Designing a Minibinder for a Bdelloid F-box Domain Protein

The chemical problem here is a mixed surface. The target is an F-box domain-containing protein from Bdelloidea, and the site offers isoleucine, leucine and phenylalanine side chains that would favor an oily partner. Among them lie a lysine, glutamates, an asparagine, a glutamine and threonines, which lose out if they are buried without a polar partner. A binder has to cover the grease and still answer the polar groups. F-box domains are best known for linking proteins to the ubiquitin machinery.

Target sequence: MSNQLESSDWSSSDKKLSANLEKKMITITIFEDLSNELLFNIFEYFDAYQLHSTFRQLNNRFNSLLTKVRVHFDLDPIPLNEFFSFVLSLNHHQILSFTSRKLEKTRSWLFDNDDVLQQFSKISALTLFDVTYGIINRLHERLPSLKSTLIYVNVAGM

The binder was a 66-residue minibinder, with an acidic stretch leading into helix 1, a short loop, and a lysine- and arginine-rich helix 2.

Starting binder sequence: RDADEFDDDEDDEDDEVDEFADILFEIILEWIKENVKNGTLPSKRNRRKLRKFLKSFTREFFSSRQ

Co-folded model of the target and the binder:
């Protein structure tokens, strides 16, 4: 049997029906009916601030999920005027990782607030860009738990 | 003899599973667009990672076939 199956035109009833049934099952109820476990996995591909700005106050189920979802936290997209209130609104056990490209330049005041720093005391990974050893030493002084945390540092400025 | 069917049938099944994952991916993105007040989608890189996760998830879901 040569490959002359006209893929655009081989809409035999059986193959088209099978594909349509699978699509129909998924389309009818899919996102809001997904299991909590699948939703948690999907949410991990979203930034923490984006999740809250997207799903907060849609319904009680999503609000409950947001208190439990584990997040990878990027500091840079958070508006400066919302930064403290947003970080303090999270449960520190939810924060798996912390990333910043602007920590030394625009976020160094973070070290002046112990309550905010403690929100990152349970992270398993830390990714920093363009930071000096002074910043890294201050992190270790203020958050001793980070000594056991894997830290990825890009020191492009030497 | 066995080569005649293996080359084409398995490719078609993999395409069907991948198509299912692509539909689920598009439903998620459409839901976000419809329900997000500021219209923010995940980054292009994170959308690619999500798509790969969904393909892996659907392959596991259908992998029990013999």

Every structure and every outcome described here was computed by a model; none was measured. The model could not settle on a reliable placement for the starting design, so its contacts were unknown. Each candidate below was compared with the incumbent, the best design up to that moment.

The first candidate carried I32V + K49R, one swap in helix 1 and one in helix 2. Predicted affinity was essentially unchanged, and the incumbent stayed. Both swaps are conservative: valine is a slightly smaller oily residue than isoleucine, and arginine keeps lysine's positive charge. With neither design reliably placed, no contacts were available to take the explanation further.

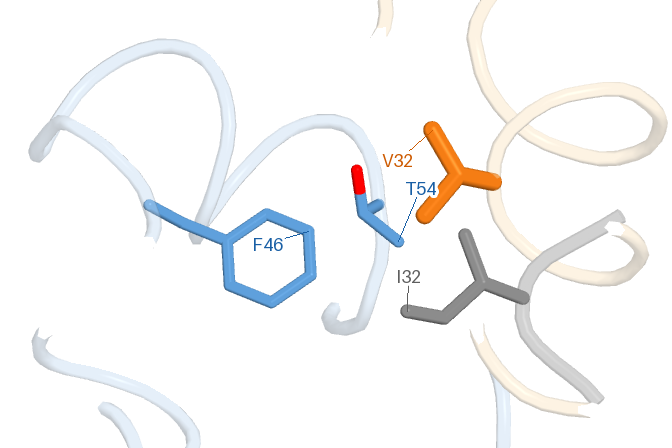
Close-up of I32V, with the old side chain in gray, the new one in orange, and target residues Phe46 and Thr54 in blue. These views use one predicted model apiece and draw its polar contacts as dashes; some don't hold up in repeat predictions, and the text doesn't count them.

Next came N46Q + F53Y, both in helix 2. The pair was predicted to impair binding, so neither swap was kept. Glutamine is one carbon longer than asparagine, and tyrosine adds a polar hydroxyl to phenylalanine's ring. Either change could have mattered, but there was no dependable placement before or after to show which.

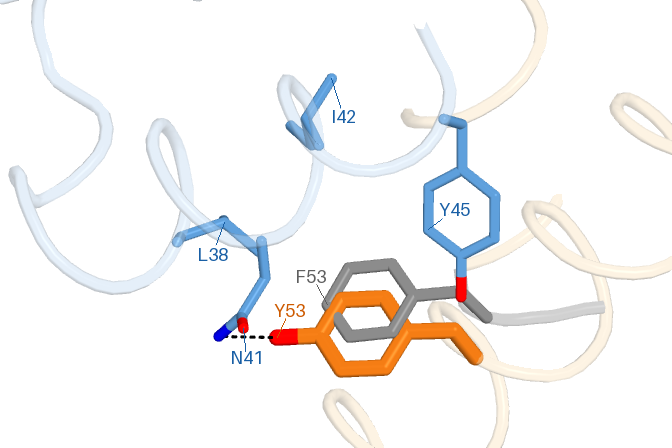
Close-up of F53Y, with target residues Leu38, Asn41, Ile42 and Tyr45.

The third candidate tested L50W alone, in helix 2. It was disfavored by the calculation, and Leu50 remained. Tryptophan is much bulkier than leucine, so crowding is a fair guess, though again no trustworthy contacts existed to confirm it.

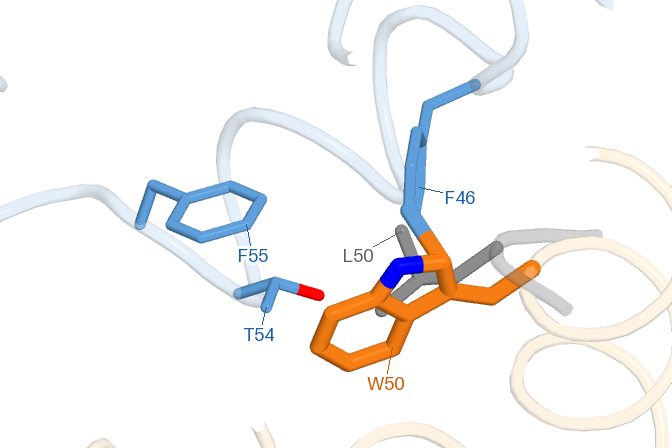
Close-up of L50W, the old binder laid onto the new pose, with target residues Phe46, Thr54 and Phe55.

Then F57Y, a single swap toward the end of helix 2. It was predicted to improve binding and became the new incumbent. The binder could now be placed with confidence, and Tyr57 lay against the target's Leu38. Tyrosine keeps the aromatic ring that suits a leucine, but the contacts do not show what the added hydroxyl contributed.

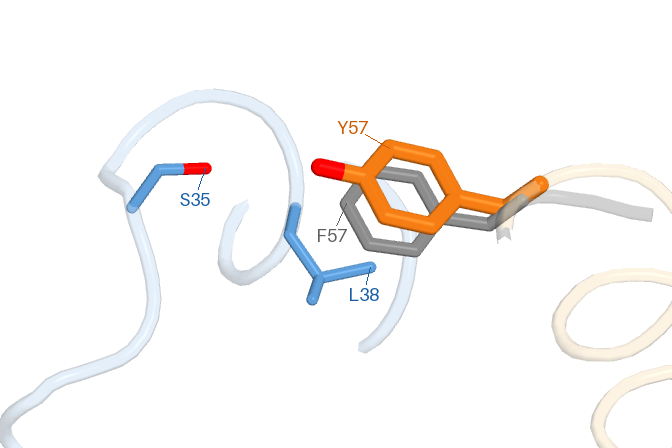
Close-up of F57Y, the old binder laid onto the new pose, with target residues Ser35 and Leu38.

On that design, N46Q was tried by itself. Predicted affinity decreased, and Asn46 stayed. In the incumbent, the Asn46 side chain hydrogen-bonded to the backbone of the target's Tyr45; with glutamine, the model lost its firm placement. Glutamine carries the same amide group, so the chemistry alone does not explain the drop.

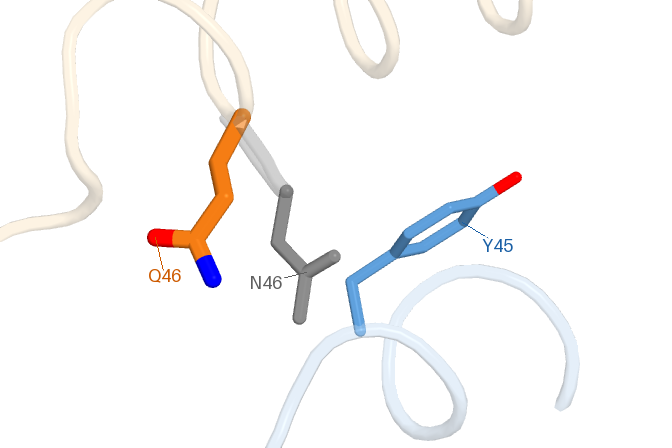
Close-up of N46Q, the variant laid onto the earlier design's pose, with target residue Tyr45.

The following candidate joined P42W in the loop to K49H in helix 2. The calculation disfavored it strongly, and both swaps were dropped. Pro42 had rested against the target's Tyr45 and Phe46, and Lys49 against Tyr45. No dependable placement survived. Tryptophan may simply have been too large for proline's spot, but the pair cannot be separated.

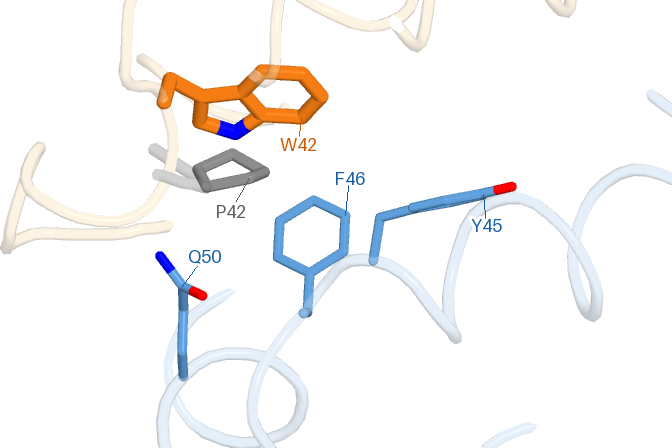
Close-up of P42W, the variant laid onto the earlier design's pose, with target residues Tyr45, Phe46 and Gln50.

T40V + L50P followed, one in the loop and one in helix 2. Binding was predicted to be greatly impaired, and the incumbent held. Thr40 had touched the target's Gln50 and hydrogen-bonded to it through its own backbone, while Leu50 had covered Ile42 and Tyr45. Proline fits poorly inside a helix, which may have contributed to the loss of a clear binding mode.

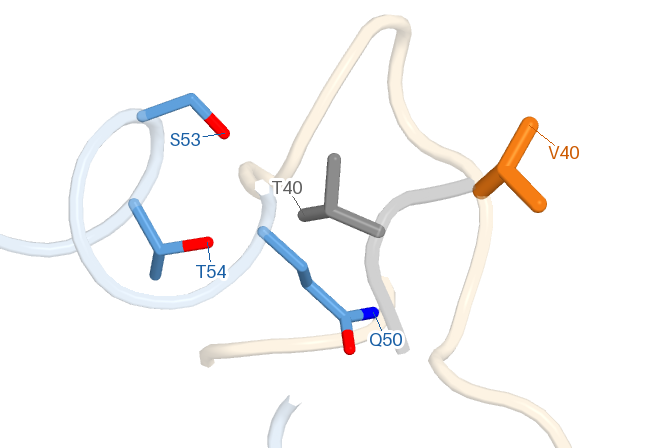
Close-up of T40V, the variant laid onto the earlier design's pose, with target residues Gln50, Ser53 and Thr54.

Another pair, P42V + F53I, again combined the loop with helix 2. Predicted affinity decreased sharply, so Pro42 and Phe53 were retained. Phe53 had spread across the target's Leu38, Asn41 and Tyr45, and Pro42 had met Tyr45 and Phe46. Isoleucine is oily but has no aromatic ring, a possible weakness beside Tyr45. The candidate had no reliable placement, and the two effects stayed entangled.

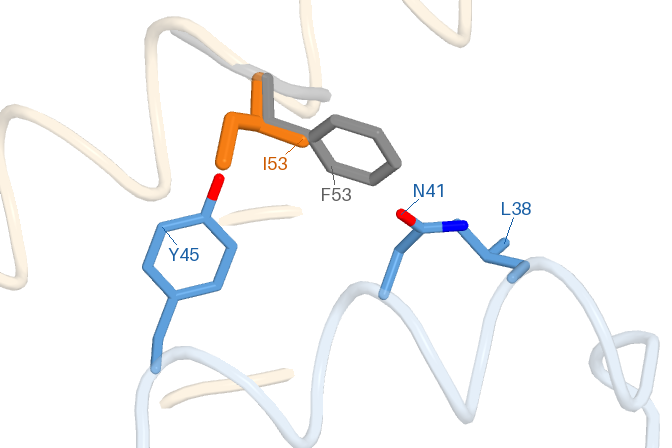
Close-up of F53I, the variant laid onto the earlier design's pose, with target residues Leu38, Asn41 and Tyr45.

A triple came next: E30D + E34D in helix 1 and L54D in helix 2. It was heavily disfavored by the calculation, and none of the three was kept. The old side chains had made only glancing contact, Glu30 with the target's Thr27, Glu34 with Lys24, and Leu54 with Leu38. Placing a charged aspartate near Leu38 is one plausible cost, though the model offered no firm placement in which to see it.

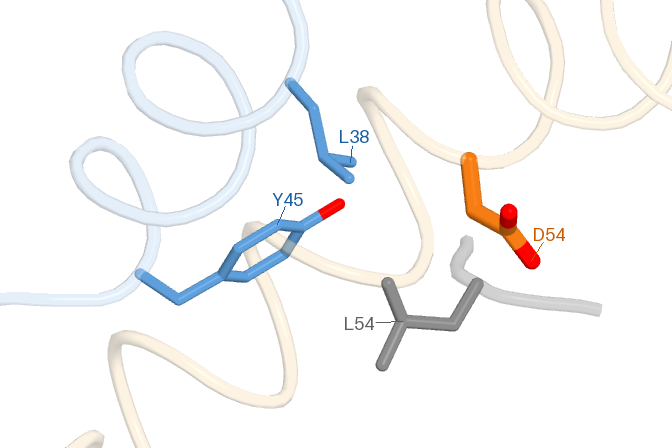
Close-up of L54D, the variant laid onto the earlier design's pose, with target residues Leu38 and Tyr45.

I27L + L50F exchanged one oily residue for another in each helix. Even so, a large drop in affinity was predicted, and the incumbent was unchanged. Ile27 had sat against the target's Ile30, and Leu50 against Ile42 and Tyr45. Since both replacements are still hydrophobic, loss of greasiness cannot be the reason; a poorer fit of shape is possible, but no reliable contacts showed it.

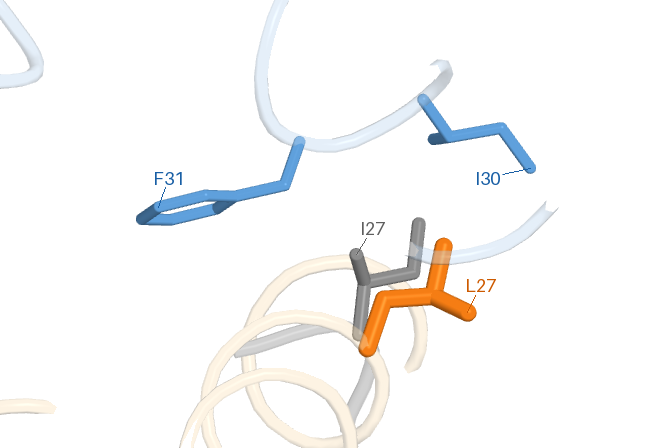
Close-up of I27L, the variant laid onto the earlier design's pose, with target residues Ile30 and Phe31.

The next candidate held I28K in helix 1, V36I in the loop and F53Q in helix 2. It was predicted to impair binding badly, and all three were discarded. Ile28 had been lodged against the target's Phe31 and Ile42, Val36 against Thr54, and Phe53 against Leu38, Asn41 and Tyr45. A lysine charge facing Phe31 and Ile42 is a likely penalty, although the trial did not isolate it.

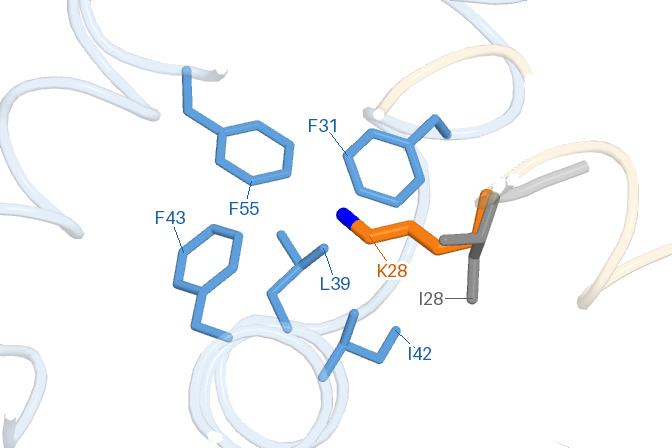
Close-up of I28K, the variant laid onto the earlier design's pose, with target residues Phe31, Leu39, Ile42, Phe43 and Phe55.

N46S + K49Y changed two neighboring positions in helix 2. Predicted affinity fell a long way, and Asn46 and Lys49 stayed. Both had addressed the target's Tyr45, Asn46 by a side-chain hydrogen bond to its backbone and Lys49 by packing. Serine is shorter than asparagine and may not have reached that backbone, but with no clear placement this remained a guess.

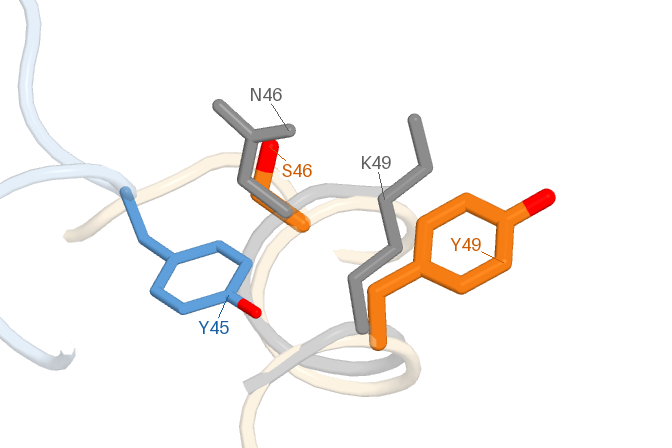
Close-up of N46S + K49Y, the variant laid onto the earlier design's pose, with target residue Tyr45.

E30T + V36I + Y57R spanned helix 1, the loop and helix 2. The calculation disfavored the set by a wide margin, so nothing was carried forward. Glu30 had brushed the target's Thr27, Val36 had met Thr54, and Tyr57 had covered Leu38. Arginine would put a positive charge where an aromatic ring had faced a leucine, a probable mismatch, but one of three changes made together.

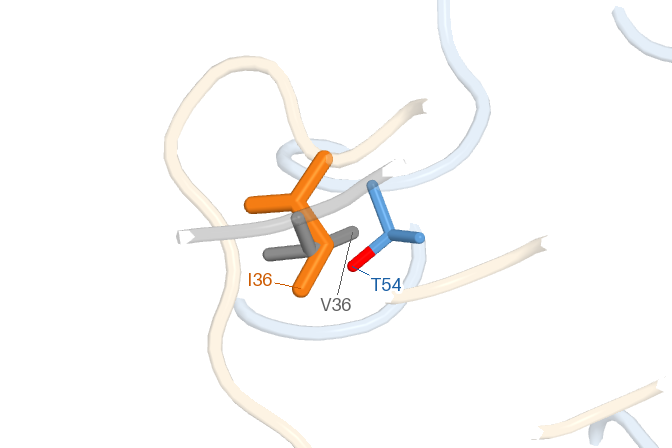
Close-up of V36I, with target residue Thr54.

Then W31Y in helix 1 was paired with T40R in the loop. This candidate was predicted to improve binding greatly, and both swaps entered the incumbent. Trp31 had packed against the target's Ile28, Phe31, Thr54, Phe55 and Leu58. Tyr31 kept all of these but Thr54, added Glu32 and Phe62, and hydrogen-bonded to Glu32. Arg40 gave up Thr40's contacts with Gln50 and only skimmed Phe46 and Thr54, while Glu30 settled more firmly on Thr27. The new bond to Glu32 is an attractive explanation, but the swaps were not tested apart.

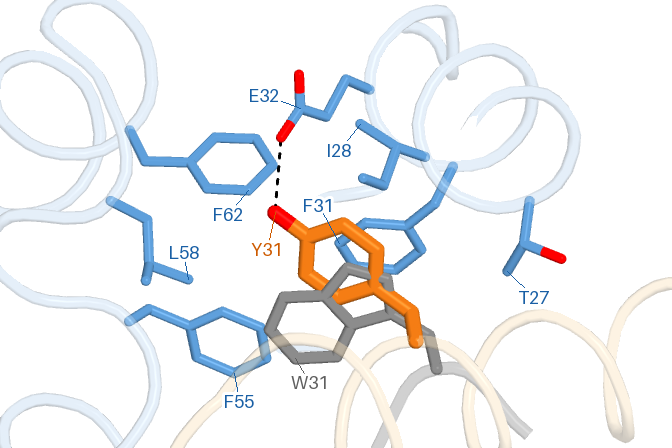
Close-up of W31Y, with target residues Thr27, Ile28, Phe31, Glu32, Phe55, Leu58 and Phe62.

On this new base came I32V in helix 1, P42L in the loop and N46Q in helix 2. Together they were favored by the calculation, and all three were carried forward. Val32 still touched the target's Phe46 and Thr54 but gave up Phe55; Leu42 kept proline's contact with Phe46. Gln46 kept the hydrogen bond to Tyr45's backbone and gained one to Gln50. Nearby, Lys37 formed a backbone-to-backbone hydrogen bond with Ser53 and a side-chain one to the backbone of Arg56, while Val36 lost Thr54. The extra polar bonds may explain the gain, without showing which swap earned it.

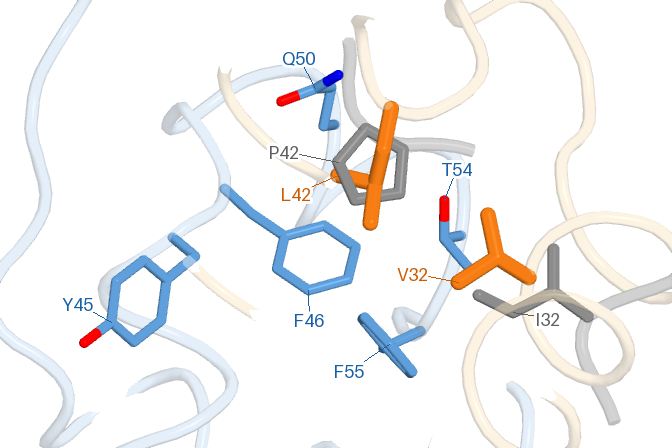
Close-up of I32V + P42L, with target residues Tyr45, Phe46, Gln50, Thr54 and Phe55.

E30N + V32N in helix 1 were next combined with F53L in helix 2. Binding was predicted to be far weaker, and the incumbent stood. This time the model did place the candidate, in a shifted position. Asn30 no longer held Thr27. Asn32 hydrogen-bonded to the target's Thr54 but lost Phe46, and Leu53 touched Ile42 and Tyr45 but not Leu38 or Asn41. The shift brought Glu19 into a salt bridge with Lys23, Phe20 onto Ile30 and Ile23 onto Thr27, while Leu24 lost Leu34, Ile27 lost Ile30 and Tyr31 lost Ile28. Polar asparagine is a poor substitute for valine beside Phe46, which may be part of the cost.

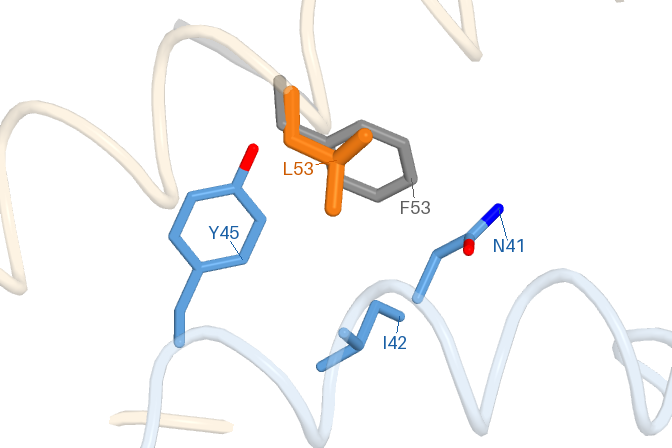
Close-up of F53L, the old binder laid onto the new pose, with target residues Asn41, Ile42 and Tyr45.

The last candidate was V32P + E34D in helix 1 with Q46L in helix 2. A large loss of affinity was predicted, and the incumbent was left intact. Val32 had covered the target's Phe46 and Thr54, Glu34 had formed a salt bridge with Lys24, and Gln46 had hydrogen-bonded to Tyr45's backbone and to Gln50. Leucine's side chain cannot make hydrogen bonds, so those two would be lost, but no firm placement remained and the three swaps cannot be ranked.

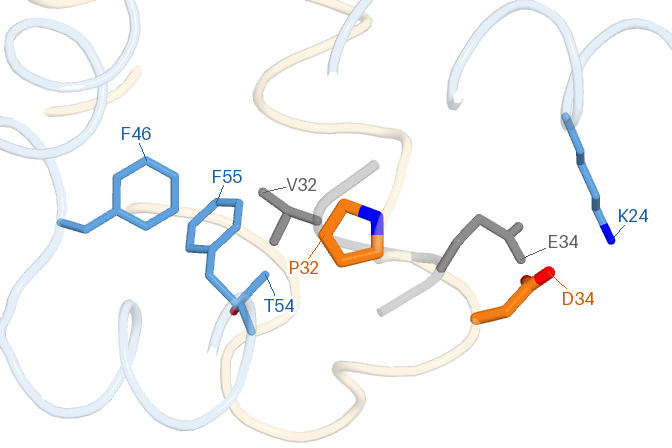
Close-up of V32P + E34D, the variant laid onto the earlier design's pose, with target residues Lys24, Phe46, Thr54 and Phe55.

The overall best was therefore the design carrying F57Y, W31Y, T40R, I32V, P42L and N46Q, predicted to bind far better than the start.

Final binder sequence: RDADEFDDDEDDEDDEVDEFADILFEIILEYVKENVKNGRLLSKRQRRKLRKFLKSYTREFFSSRQ

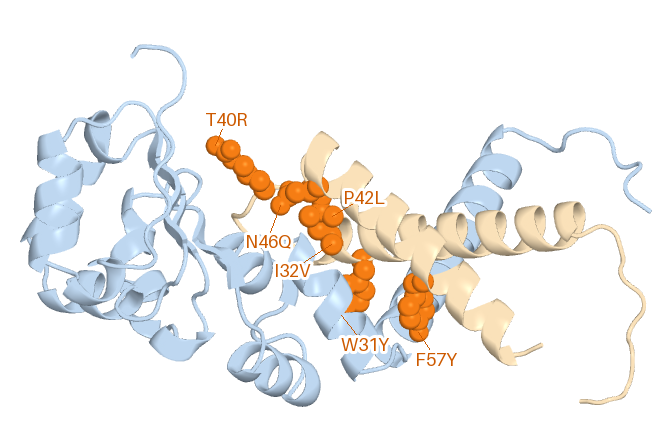
The whole final complex, with the target in pale blue, the binder in pale orange, and the side chains that differ from the start as orange spheres.

What, then, does this target want? The predictions favor an oily face on helix 1: isoleucines at 27 and 28 against Thr27, Ile28's neighbors Ile30 and Phe31, and Ile42, with a small hydrophobic valine at 32 against Phe46 and Thr54. At 31 they favor tyrosine, which covers the aromatic patch and also bonds to Glu32, though it arrived together with Arg40. Glutamate suits 30 and 34, the latter pairing with Lys24; shorter or uncharged replacements lost, always in groups.

On helix 2, they favor leucine at 50 over Ile42 and Tyr45. Tryptophan lost there on its own, and phenylalanine and proline lost in pairs. Phenylalanine at 53 outlasted tyrosine, isoleucine, glutamine and leucine, all tested alongside other swaps. Tyrosine at 57 against Leu38 has the clearest support, having won alone. Lysine at 49 is a sound default beside Tyr45: arginine was neutral in a pair, while histidine and tyrosine lost in pairs.

Position 46 wants a side chain that can hydrogen-bond, but its best choice depends on the surroundings: glutamine lost alone, then succeeded alongside Val32 and Leu42. In the loop, leucine at 42 keeps hold of Phe46, and residues 40 and 41 reach Gln50 through their backbones, so the value of arginine's side chain at 40 is less certain.

The predictions advise against charge or added polarity facing the oily patches, and against proline within either helix, though most of that evidence comes from swaps made together.